# Designing a minibinder for an Arabidopsis HSF-type DNA-binding domain

The surface this binder covers is mostly helical, with a stretch of loop at the end of the target's chain. The target comes from an Arabidopsis protein containing an HSF-type DNA-binding domain, and the binder has 78 residues and three helices. Nothing here is measured: every structure and every effect on binding is a model's prediction.

Target sequence: MDPSSSIARKALDLLKKTYEVVDHPSTNSIISWGHDNKSFIIWDLEGFEKFLLPNILSPGNLGVYASYLKLYGFLKVESEQKWEFADDDFVRGHPELLEKITDRYKIYCQAFCAREGLII

Starting binder: MKAELIRRAREVLRRFFDRYLASGSRGDSGSAGRRLILAIYILYAVMPIVFDDDDPDDLEDFREVLDELYEALERRRR

Each trial makes substitutions in the current lead, initially the starting binder, which the model cannot place reliably on the target.

## I42->Q/R63->L

What is the predicted effect of I42->Q/R63->L? Binding is impaired. Binder helix 2 trades a hydrophobic side chain for an amide, while helix 3 loses a charge. Neither design docks convincingly, so contacts cannot explain the drop.

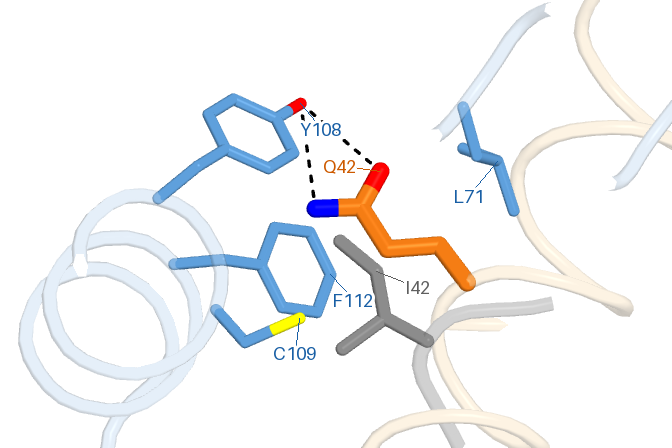
I42->Q near target L71, Y108, C109 and F112, with the old side chain gray, the new one orange and target residues blue. Each close-up shows one of several predicted models, with close polar atoms joined by dashes; some don't hold up in repeat predictions, and the text doesn't count them.

## A45->I/R63->K

Should A45->I/R63->K bind better or worse than the current lead? Worse, the model predicts. Helix 2 gains branched bulk and helix 3 keeps its positive charge. The placement remains uncertain, leaving the cause unknown.

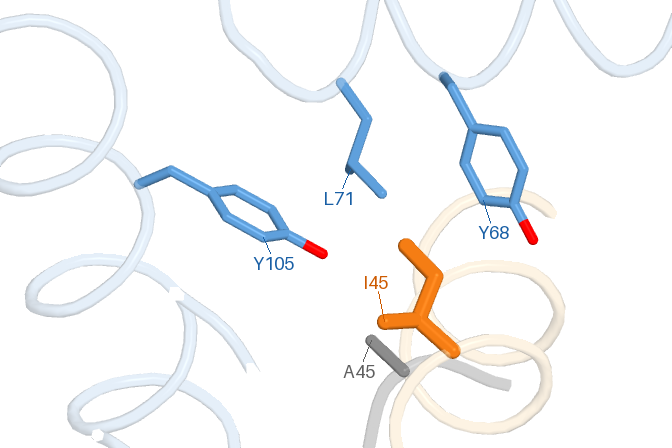
A45->I near target Y68, L71 and Y105.

## R8->A/R15->A

Would you agree that R8->A/R15->A makes a better binder? The prediction disagrees: it binds worse. Both substitutions strip long, positive side chains from helix 1, but there is no reliable complex in which to trace the loss.

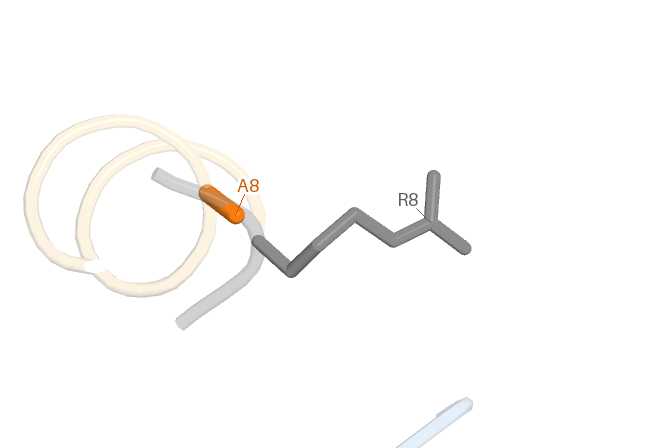
R8->A, with the old binder laid onto the new pose and no target residue close enough to draw.

## V46->H/I49->L/V50->N

How does V46->H/I49->L/V50->N affect binding? It is predicted to impair it. This hydrophobic stretch of helix 2 becomes more polar and still finds no definite place on the target. The starting binder stays the current lead.

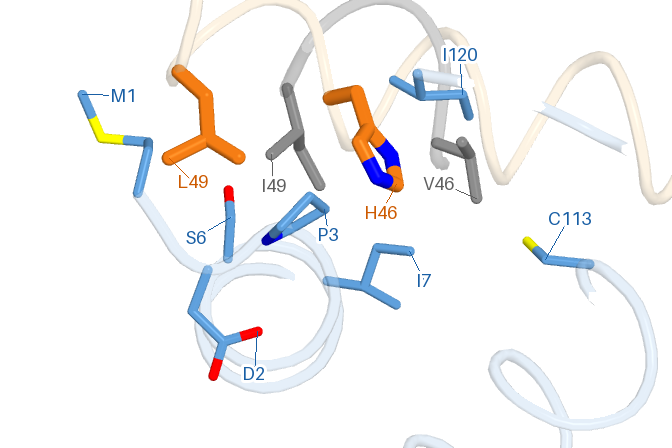
I49->L and V46->H near target P3, S6, I7, C113 and I120.

## V12->I/Y41->L

Is V12->I/Y41->L a step up or down? Up; predicted binding improves. A defined interface appears, with binder I12 on helix 1 against target E116 and L118, and binder L41 on helix 2 against target S67 and L71. Leucine may fit where tyrosine is too bulky, though the longer side chain at 12 could also contribute. Both substitutions carry forward.

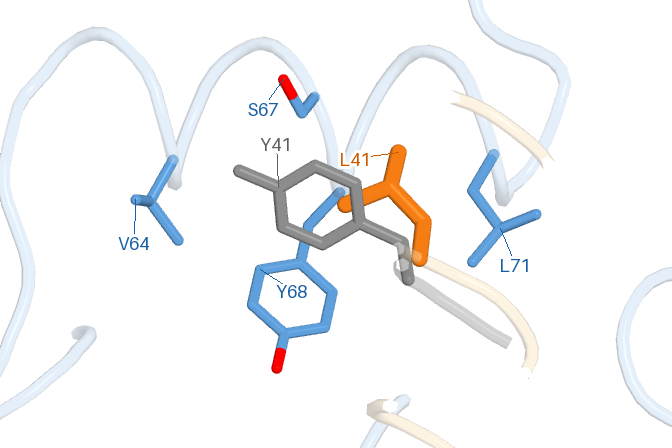
Y41->L near target V64, S67, Y68 and L71.

## F16->N/R34->E

Does F16->N/R34->E beat the current lead? No, it is expected to bind worse, and the docking becomes uncertain. In the current lead, binder F16 on helix 1 rests against target F112 and E116, while binder R34 on helix 2 meets the like charge of target K70. Reversing that charge looks helpful, so losing the aromatic ring is the likelier cost.

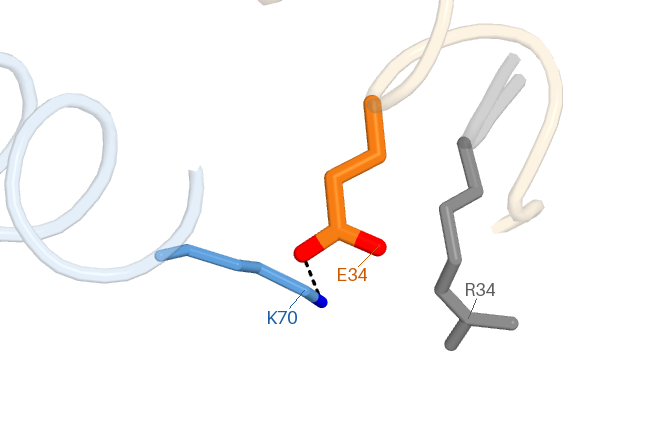
R34->E near target K70.

## I42->V/A45->D/I49->A

What does I42->V/A45->D/I49->A do to binding? The model predicts an improvement. On helix 2, binder A45 only grazes target I7 and Y105, whereas D45 forms a salt bridge with target K10 and hydrogen bonds with Y68 and Y105. A carboxylate suits this lysine and these hydroxyls.

The smaller V42 keeps target L71, Y108 and F112 but loses C109, and A49 keeps target P3 but loses I7. Elsewhere, binder R15 gains a hydrogen bond to the target's E116 backbone. No substitution can take sole credit, and all three carry forward.

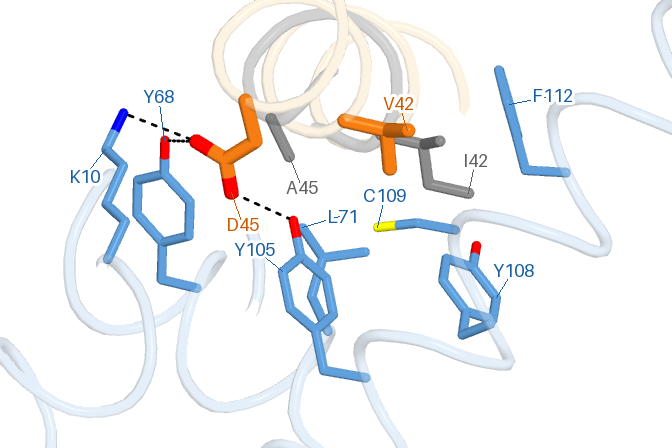
I42->V and A45->D near target K10, Y68, L71, Y105, Y108, C109 and F112.

## L41->F/V46->R/D52->W

Would L41->F/V46->R/D52->W bind more or less tightly? Far less tightly, by prediction, with no dependable placement. Binder L41 lies against target S67 and Y68, and V46 against target C113 and I120. A ring may crowd the first site, and a long, charged arginine may suit the second poorly. Binder D52, in a loop, has no lasting contact to lose.

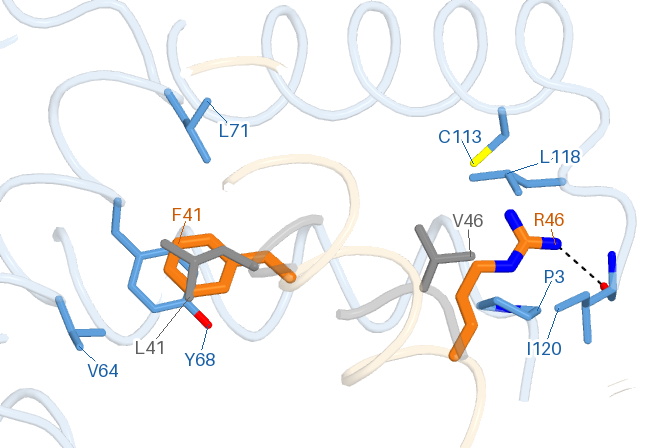
L41->F and V46->R near target P3, V64, Y68, L71, C113, L118 and I120.

## R34->V/D45->E

Is it fair to call R34->V/D45->E an improvement? No; predicted binding is about equal. Binder V34 touches target K70 without arginine's repelling charge. The longer E45 keeps the salt bridge to target K10 and the hydrogen bond to Y68, but loses Y105. These effects may cancel or simply be small. The current lead stays.

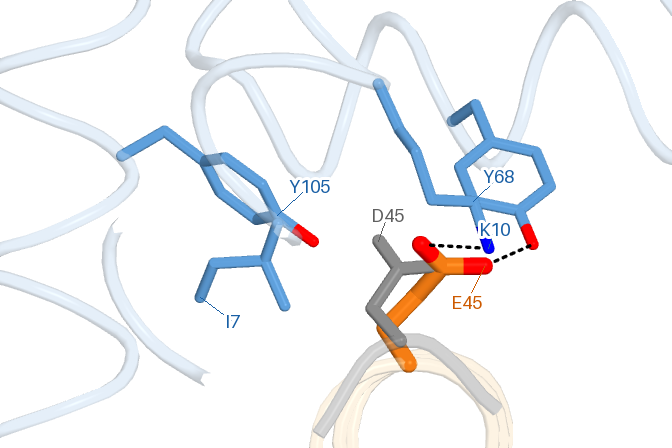
D45->E near target I7, K10, Y68 and Y105.

## A39->K/Y70->E

How does A39->K/Y70->E fare? Predicted binding is greatly impaired. Binder A39 on helix 2 sits against target F112, which K39 merely brushes. Binder Y70 on helix 3 touches target V64, while E70 holds no steady partner. The binder shifts, and its I12 loses target F112, E116 and L118. Charged side chains seem ill suited to one or both of these hydrophobic contacts.

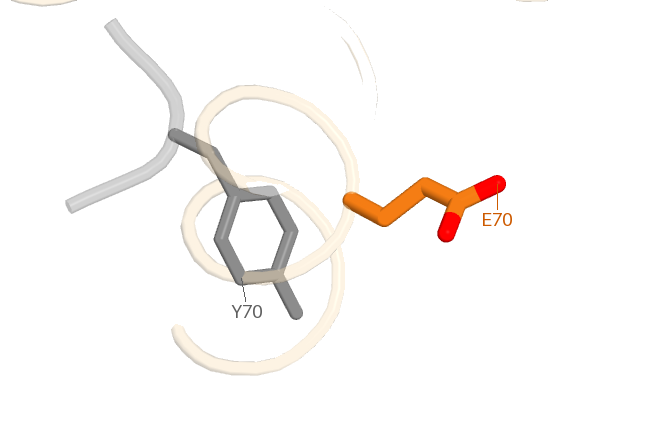
Y70->E, with the old binder laid onto the new pose and no target residue close enough to draw.

## D45->N/A49->G/E74->Q

Is D45->N/A49->G/E74->Q better or worse than the current lead? Neither; modelled binding is about the same, and the current lead stays. Neutral N45 keeps the hydrogen bond to target Y68 but loses K10 and Y105. G49 gives up target P3, while Q74 on helix 3 newly skims target G63 and V64, and binder V46 gains target I7. The salt bridge from 45 therefore appears dispensable in this combination.

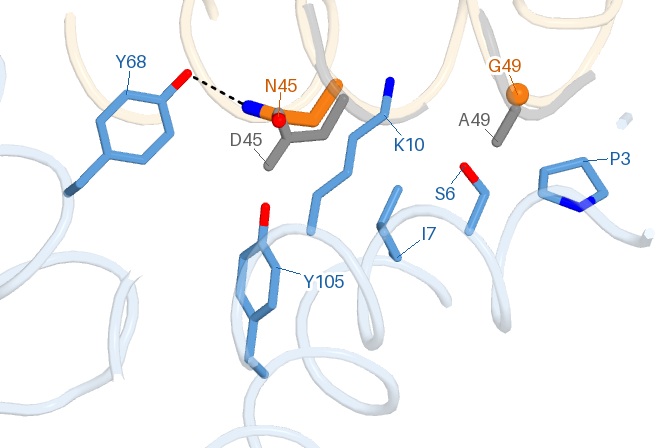
D45->N and A49->G near target P3, S6, I7, K10, Y68 and Y105.

## R8->A/R19->I/L43->E

Would you agree that R8->A/R19->I/L43->E binds better? The model disagrees: it binds far worse and has no trustworthy pose. In the current lead, binder R8 lies along target G117 and L118, R19 grazes target E116, and L43 lightly meets target F112 and L118. Removing the arginines and adding glutamate may disfavor this hydrophobic, acidic patch, though the causes cannot be separated.

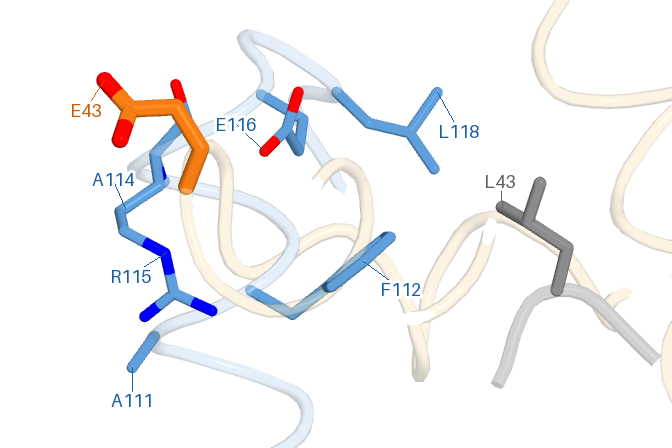
L43->E, with the variant laid onto the earlier design's pose, near target A111, F112, A114, R115, E116 and L118.

## L41->F/D45->Y

What is the binding outcome of L41->F/D45->Y? A large predicted loss, with the docking again unresolved. Rings replace both the leucine against target S67 and Y68 and the aspartate bonded to target K10, Y68 and Y105. Since neutral asparagine is tolerated at 45, crowding seems a better explanation than lost charge alone.

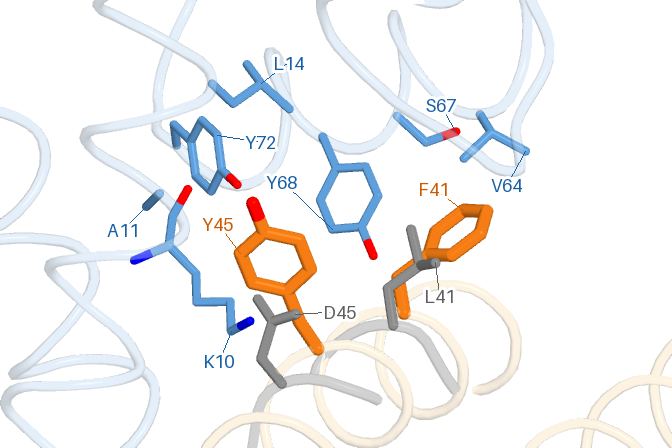
D45->Y and L41->F near target K10, A11, L14, V64, S67, Y68 and Y72.

## Y44->H/P48->E

Should Y44->H/P48->E bind better or worse? Far better, according to the model. Binder H44, like the tyrosine before it, only skims target K10 and Y68. Binder P48 has no stable partner, but E48 forms a salt bridge with target K10, and binder A49 now reaches target I7. Replacing proline may also steady helix 2. The contacts point toward E48, though it is not tested alone. Both substitutions carry forward.

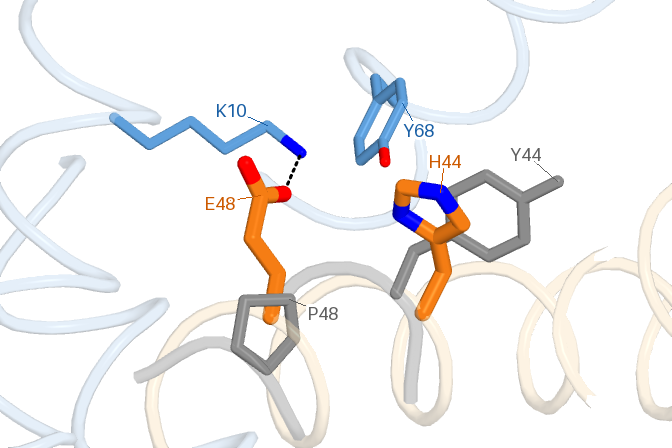
Y44->H and P48->E near target K10 and Y68.

## R14->E/L66->H

Does R14->E/L66->H outdo the current lead? No, predicted binding is worse. Binder position 14 on helix 1 stays clear of the target. On helix 3, H66 reaches target V64 and hydrogen-bonds to S67, contacts that L66 lacks. However, binder Y70 loses its hydrogen bonds to the backbone of target G63 and V64, so the histidine may displace a more useful interaction.

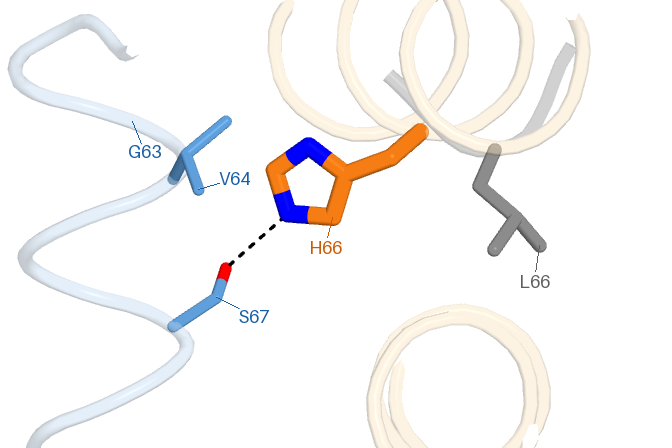
L66->H, with the old binder laid onto the new pose, near target G63, V64 and S67.

## V42->L/E48->S

Does binding rise or fall with V42->L/E48->S? It is predicted to fall. Binder L42 adds target C109 to valine's contacts, but S48 loses the salt bridge to target K10. Binder L41 also loses target L71, and L43 loses target F112. The missing charge, leucine's extra bulk or both could be responsible.

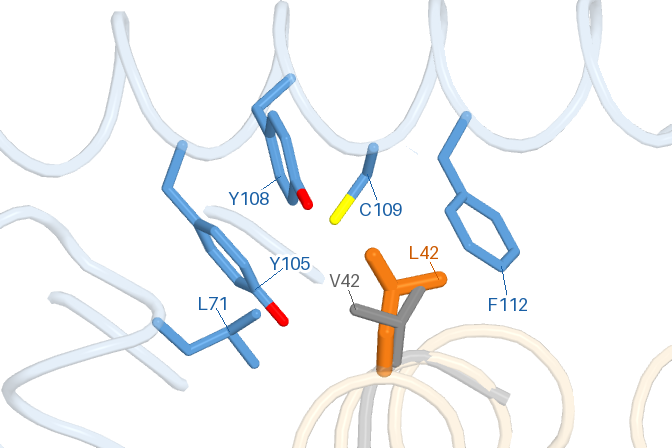
V42->L near target L71, Y105, Y108, C109 and F112.

## What the predictions favor for this target

The best design carries V12->I/Y41->L/I42->V/Y44->H/A45->D/P48->E/I49->A. It has a confidently modelled interface and is predicted to bind far better than the start.

Final binder: MKAELIRRAREILRRFFDRYLASGSRGDSGSAGRRLILAILVLHDVMEAVFDDDDPDDLEDFREVLDELYEALERRRR

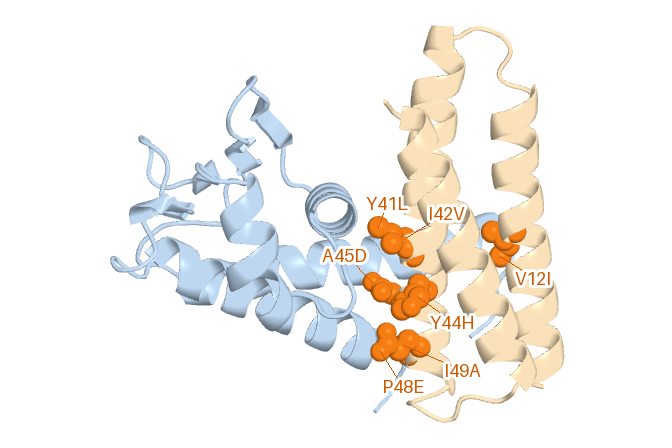
The whole final complex, with the target pale blue, the binder pale orange and side chains that differ from the start as orange spheres.

Binder helix 2 carries most of the interface, and the predictions favor compact hydrophobic side chains along it. L38, L41 and V42 gather around target L71, while A39 and L43 meet target F112. Farther along, V46, A49 and V50 cover target C113, I120, P3 and I7.

Beside target K10, the predictions favor an acid at binder position 48. Position 45 suits a modest polar side chain that can hydrogen-bond to target Y68: aspartate, with glutamate and asparagine tolerated in the combinations tried.

On the flanks, binder I12 and F16 supply hydrophobic cover for target F112, and binder R15 pairs with target E116. Binder Y70 offers hydrogen bonds to target G63, V64 and S67.

The predictions argue against aromatic rings at binder positions 41 and 45, charges at 39, 43, 46 and 70, and new contacts that cost Y70 its bonds. Because every trial combines substitutions, each of these preferences remains an inference.